# Replacing side chains in a minibinder for a (2Fe-2S)-binding protein

The target is a (2Fe-2S)-binding protein from a Planctomycetota bacterium: MPMIHVVDKDVSVNAPPGDAILFALWDNHVTITSICGGNCSCGACNIEVLEGMENLPPISDDEAKVLSRIKRQGPNIRLACQSIPTGDVTIRIVPED

The starting binder has 63 residues: SNYVIFLAEIEGRRFRIRVPRKAKNIQRSLRYFISSDSPEIQRMLRLSVEYWRRNGLIEVEPQ

The predicted pose of the binder on its target:
């Protein structure tokens, strides 16, 4: 079962296979903002992936467009709602203004 | 029916929120938002309901 290490909150949570990081965090009472409800449109659930990017699906064109629109581009920036881990990942929840 | 009804209190007002049965992510988000009184989660509830309503993804009725 994939483990999500959240360094800025000093916690680790399990992500059942097929669960996006967003919902695995919420199920384990780790707060991360989402306004669209995981529909890949608002971009509020953006995260920094410090380790385990190879365990996430390839970034889709839709995800990349959202990150570009909110000006949160970078090789390690993903949306938690689109990040479905197949192995362990280490993340930081990037603060939003 | 093709809808699931959620009851939520937003800014002291009670609402019936009709969510399509197929909209699983919205349902999962609402269950999370309704489970806590924290100001941060209540802010997400308010903003998300307005976002979904504005985009025609849910229906909201005051109660």
């Amino acid at each position: 079962m994939p483990m999500i290490h959240v360094v800025d909150k000093d916690v680790s949570v399990n992500a059942p296979p097929g669960d996006a990081i967003l919902f695995a965090l919420w199920d384990n009472h780790v707060t991360i903002t989402s306004i669209c409800g995981g529909n890949c449109s608002c971009g509020a659930c953006n995260i920094e992936v410090l380790e385990g990017m190879e365990n996430l699906p390839p970034i889709s064109d839709d995800e990349a467009k959202v990150l570009s629109r909110i000006k949160r581009q970078g090789p390690n920036i993903r949306l938690a709602c689109q990040s479905i881990p197949t192995g362990d990942v280490t993340i930081r929840i990037v603060p939003e203004d | 029916s093709n809808y699931v009804i959620f009851l939520a209190e937003i800014e002291g007002r009670r609402f019936r929120i009709r969510v399509p049965r197929k909209a699983k992510n919205i349902q999962r988000s609402l269950r999370y938002f309704i489970s806590s009184d924290s100001p941060e989660i209540q802010r997400m509830l308010r903003l998300s309901v307005e976002y979904w309503r504005r985009n025609g993804l849910i229906e909201v009725e005051p109660q």

The target's site combines a helix bearing F23, W26 and D27 with nearby D19 and a loop from T31 to C42, rich in glycine and cysteine. Binder helix 1 lies against the aromatic pair, and helix 2 follows the loop.

All structures and binding changes here are computed predictions, not observations. Each variant is made from the best design so far, the template, and compared with it.

## E11D

Problem: Does E11D reduce the binder's affinity for the target?

Solution: No, predicted affinity stays about the same. Neither acid makes steady target contact from this binder loop. The template keeps E11.

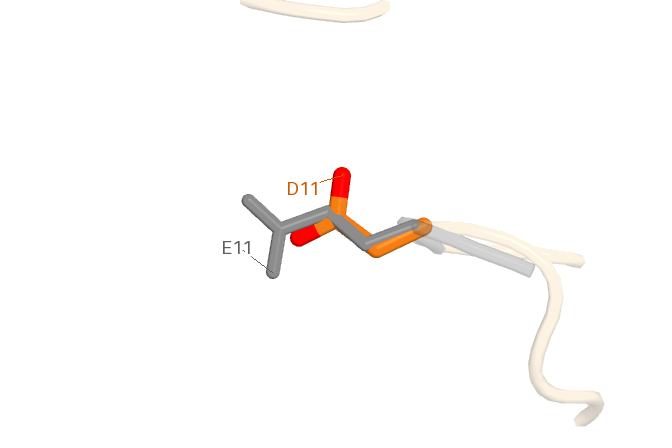
E11D, with the old side chain gray and the new orange; target residues, otherwise blue, are too distant to draw. Dashes in these pictures mark polar contacts in a single prediction; the text counts only contacts that most of the models share.

## S29K

Problem: Does S29K weaken binding?

Solution: Yes, predicted binding is far weaker. S29, on binder helix 1, rests against target W26, whereas the lysine variant cannot be placed reliably. A long, charged side chain probably does not fit here.

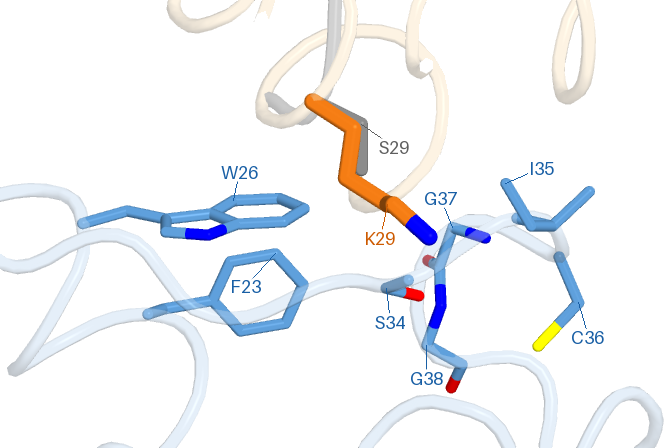
S29K overlaid on the template's pose, near target F23, W26 and S34 through G38.

## F15Y

Problem: Does the F15Y variant lose or gain affinity?

Solution: Neither, by prediction. With or without the hydroxyl, this ring on binder strand 2 has no lasting target contact. F15 stays.

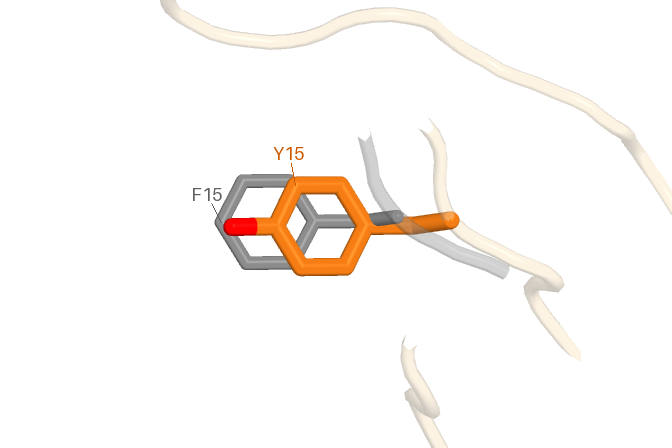
F15Y, with no target residue close enough to draw.

## W52M

Problem: Does W52M compromise binding relative to the template?

Solution: No, it is a large predicted improvement and enters the template. On binder helix 2, W52 touches target C36 and G37 and hydrogen-bonds to the C36 backbone. M52 keeps only the packing against C36, and binder L47 leaves target I35.

Helix 1, however, gains: binder N25 meets target G38, binder S29 meets target G37, and binder I26 forms a backbone-to-backbone hydrogen bond with that same G37. The slimmer, flexible methionine may let the target loop settle against helix 1.

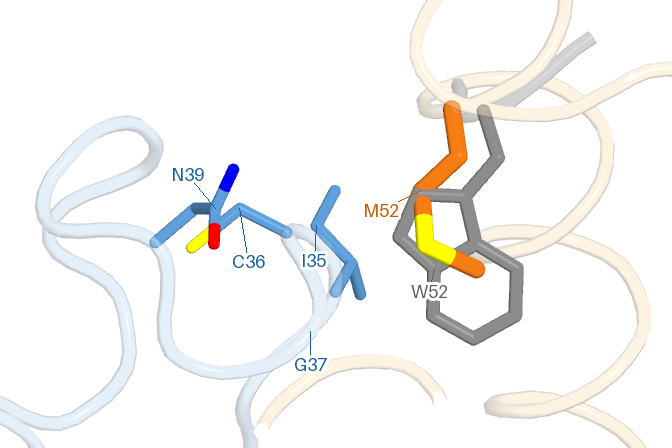
W52M beside target I35, C36, G37 and N39.

## L57F

Problem: Is L57F an upgrade?

Solution: Yes, a predicted upgrade, and it is carried forward. In a binder loop, L57 only grazes target C36 and N39, while F57 lies against target N39 and S41. The broader ring plausibly covers surface that leucine cannot reach.

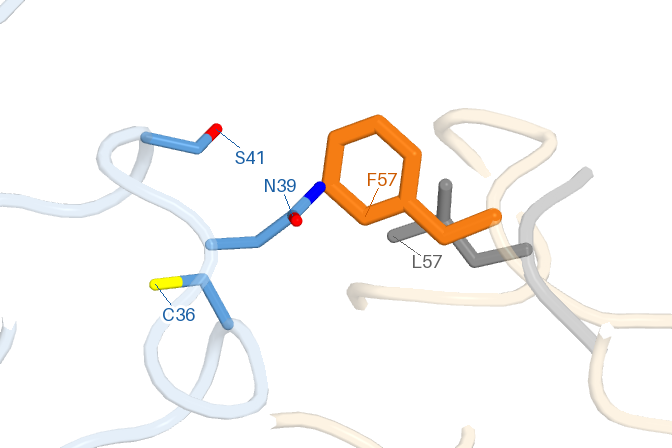
L57F beside target C36, N39 and S41.

## R28Y, Y32V and Y51W

Problem: Do R28Y, Y32V and Y51W together reduce affinity?

Solution: Yes, predicted affinity falls sharply. In the template, R28 forms salt bridges with target D19 and D27, Y32 touches target W26, and Y51 hydrogen-bonds to target S41. The variant has no dependable placement. Lost charge, lost packing or added bulk could each be responsible.

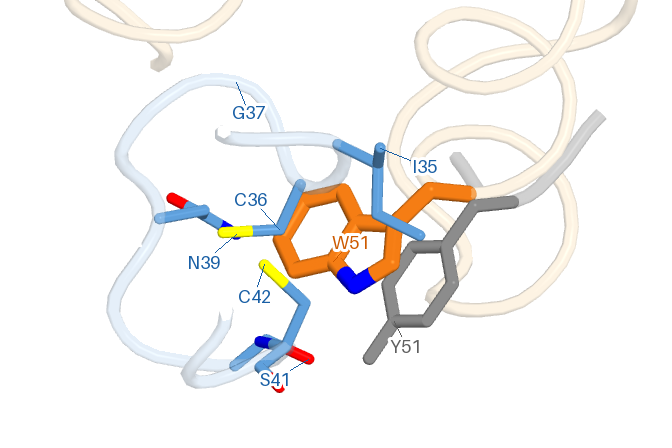
Y51W overlaid on the template's pose, near target I35, C36, S41 and C42.

## I26H

Problem: Does I26H weaken binding?

Solution: Yes, greatly, in the prediction. Binder I26 packs against target G37 and shares a backbone hydrogen bond with it. Histidine instead bonds to target N39 and the C36 backbone. Binder L47 and S48 gain contacts with target I35, but binder N25, Y51 and M52 lose packing against target G38, C42 and C36, respectively. The new bonds apparently come at the expense of the wider fit.

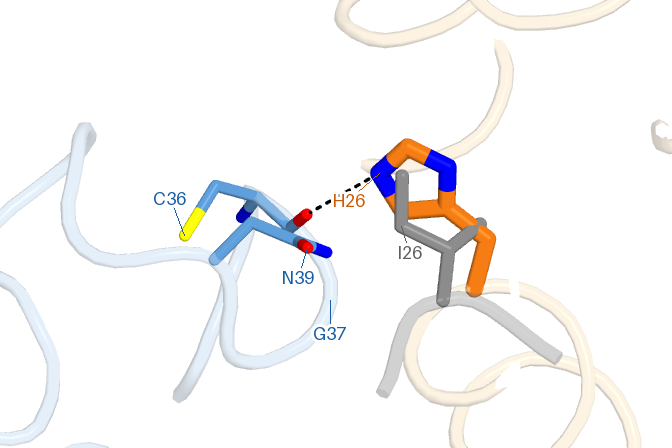
I26H beside target C36, G37 and N39.

## M52L

Problem: Does the M52L variant lose or gain affinity?

Solution: It loses predicted affinity. Both side chains touch target C36, and binder S48 even gains a hydrogen bond to the target I35 backbone, so the contacts do not explain the loss. Unbranched methionine may fit more easily than either leucine or tryptophan.

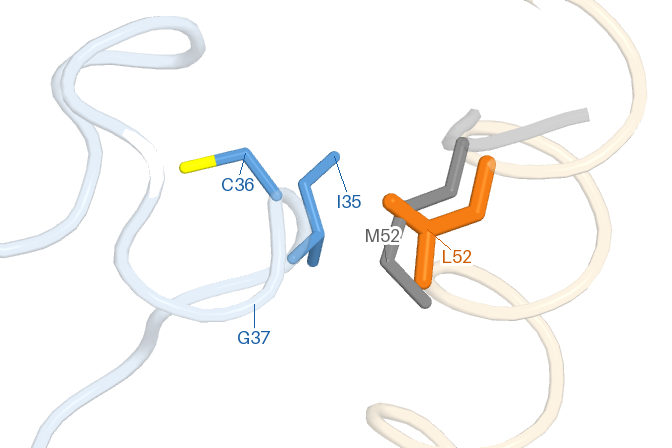
M52L beside target I35, C36 and G37.

## F33I

Problem: Does F33I compromise binding relative to the template?

Solution: Yes, modelled binding suffers. Both residues reach target W26 from binder helix 1, so contacts alone give no reason. Isoleucine branches close to the backbone, which may suit this helical position less well.

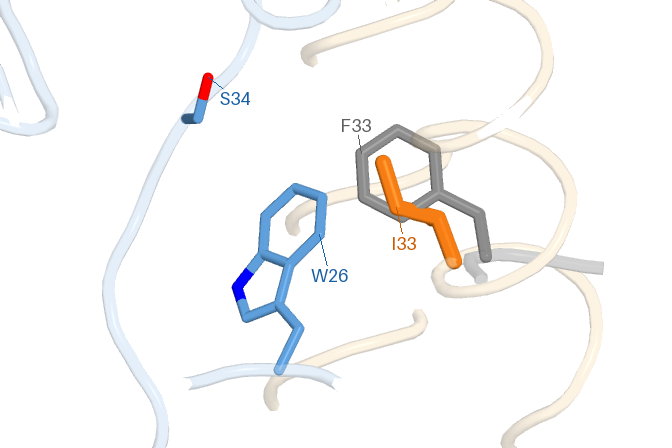
F33I beside target W26 and S34.

## N25S, R28K and M44Q

Problem: Is combining N25S, R28K and M44Q an upgrade?

Solution: No, a large predicted downgrade. Binder S25 loses asparagine's hydrogen bond to the target G38 backbone. Binder K28 still touches target F23 but, despite its charge, loses the salt bridges to target D19 and D27. Binder Q44 trades packing against target W26 for a hydrogen bond to the target S34 backbone. Any of these replacements could contribute.

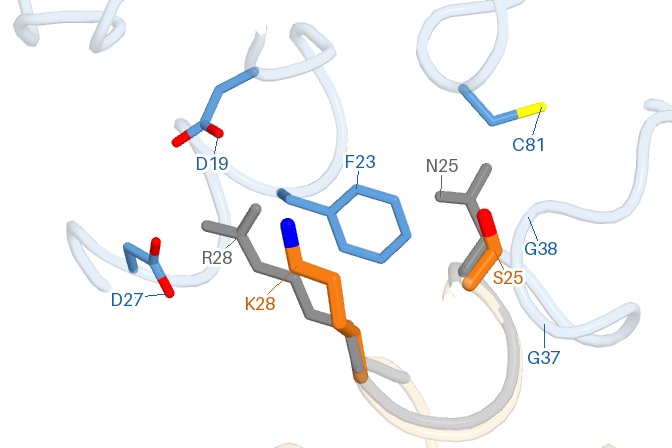
N25S and R28K near target D19, F23, D27 and G38.

## F33N

Problem: Does F33N reduce affinity?

Solution: Yes, computed affinity drops steeply. Binder F33 leans on target W26, while the asparagine variant finds no convincing bound arrangement. A small polar amide is probably a poor partner for that broad ring.

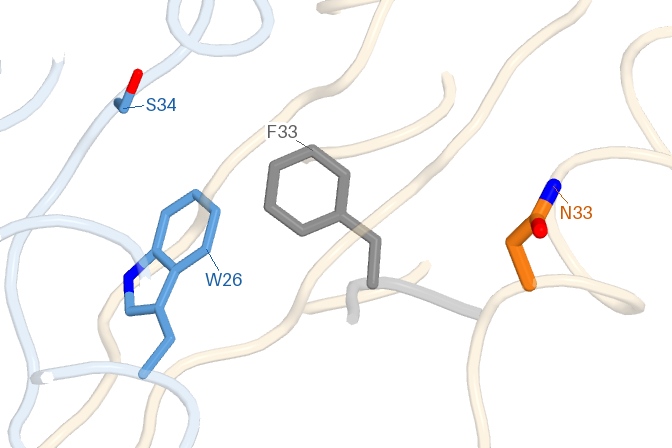
F33N overlaid on the template's pose, near target W26 and S34.

## N25D

Problem: Does N25D weaken binding?

Solution: Yes, it is predicted to. Aspartate still touches target F23 but loses the packing and backbone hydrogen bond at target G38. Binder S29 also leaves target G37, and binder S48 shifts its hydrogen bond from target S34 to I35. Asparagine's side chain can donate a hydrogen bond and aspartate's cannot, which may explain the difference.

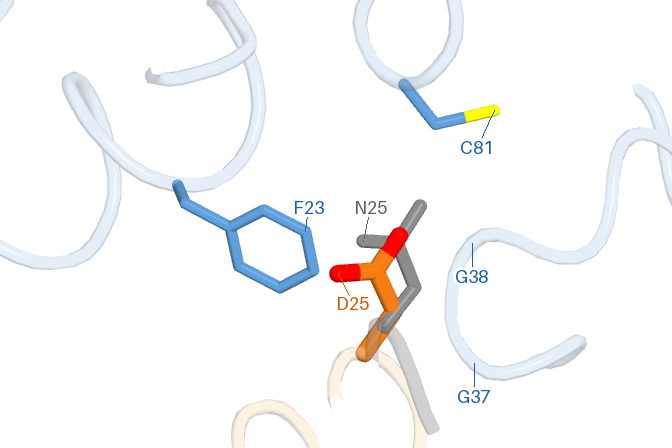
N25D beside target F23, G37, G38 and C81.

## Y51I

Problem: Does the Y51I variant lose or gain affinity?

Solution: It loses a great deal of predicted affinity. Binder Y51 spans target I35, C36, S41 and C42 and hydrogen-bonds to S41. Isoleucine retains only I35, presumably because it lacks both the ring's reach and the hydroxyl.

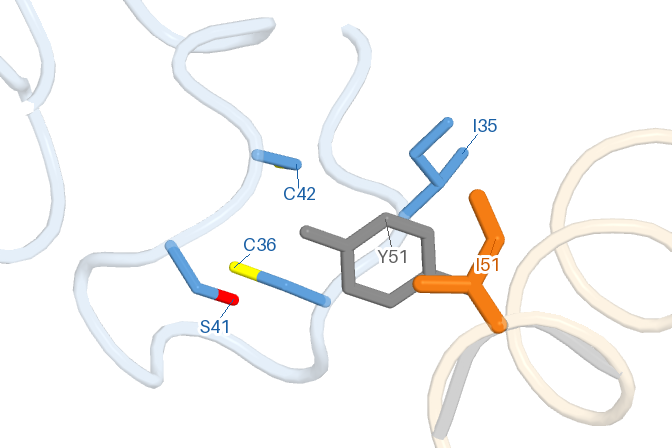
Y51I beside target I35, C36, S41 and C42.

## L7D, F33L and E50R

Problem: Do L7D, F33L and E50R together compromise binding?

Solution: No, they improve predicted binding, and all enter the template. Binder positions 7, on strand 1, and 50, on helix 2, have no steady target contact before or after. Binder L33 keeps the contact with target W26, and binder M44 gains one with target S34. Leucine is hydrophobic and favors helices more than isoleucine does, which may help, but no replacement can be credited alone.

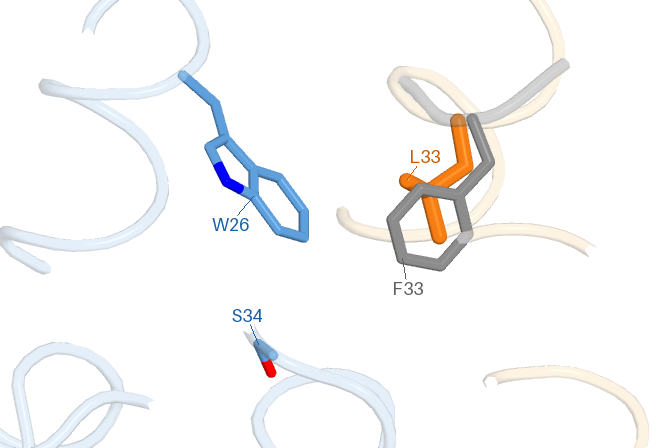
F33L beside target W26 and S34.

## E11D in the current template

Problem: Is E11D an upgrade now?

Solution: No, more of a predicted sidegrade. Neither acid engages the target steadily, and E11 remains.

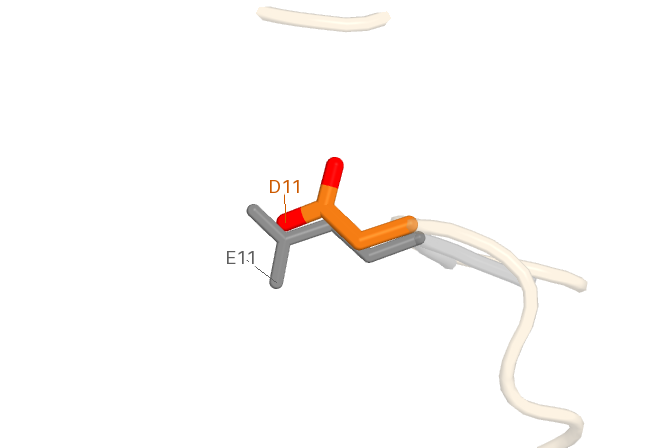
E11D, with no target residue within drawing distance.

## Q42R

Problem: Does Q42R reduce affinity?

Solution: No, expected affinity is essentially unchanged. Although it sits on binder helix 2, neither side chain holds a target contact. Q42 stays.

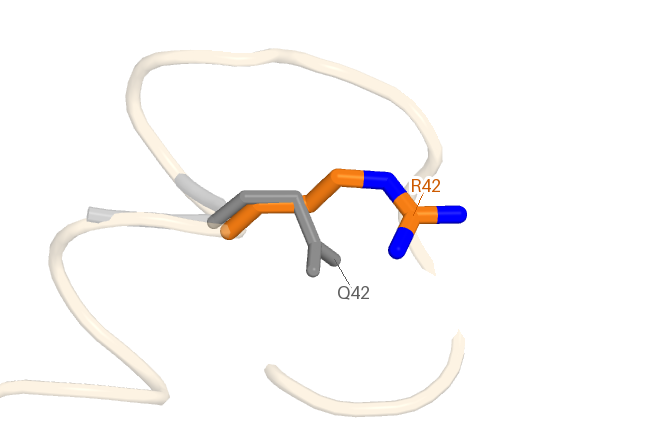
Q42R, with no target residue near enough to show.

## The resulting design

The best design carries L7D, F33L, E50R, W52M and L57F, and is predicted to bind far better than the start: SNYVIFDAEIEGRRFRIRVPRKAKNIQRSLRYLISSDSPEIQRMLRLSVRYMRRNGFIEVEPQ

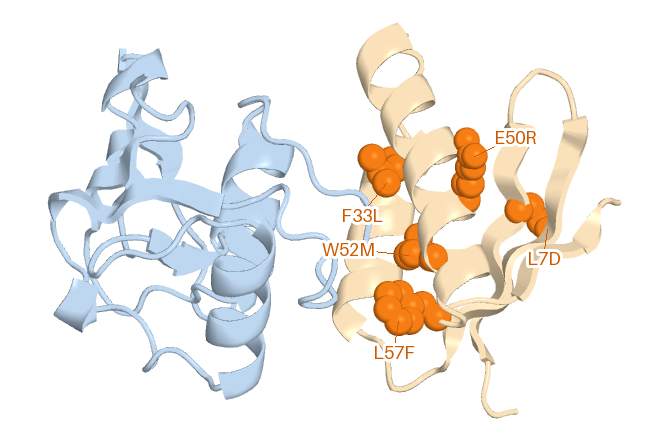
The final complex, with the target pale blue, the binder pale orange and the replaced side chains as orange spheres.

## What this target wants

On binder helix 1, the predictions favor asparagine at 25 to bond with target G38, and arginine at 28 to pair with target D19 and D27. Binder I26 and a small serine at 29 hold target G37. Binder Y32, L33 and, from helix 2, M44 supply hydrophobic surface around target W26.

Along the target loop, the predictions favor a binder with tyrosine's ring and hydroxyl at 51, flexible methionine at 52 and phenylalanine at 57, while binder S48 bonds to the target backbone.

They argue against giving the binder aspartate at 25, histidine at 26, lysine at 29, isoleucine or asparagine at 33, isoleucine at 51, or tryptophan or leucine at 52. Overall, they appear to favor a close fit to the target loop over any single added hydrogen bond.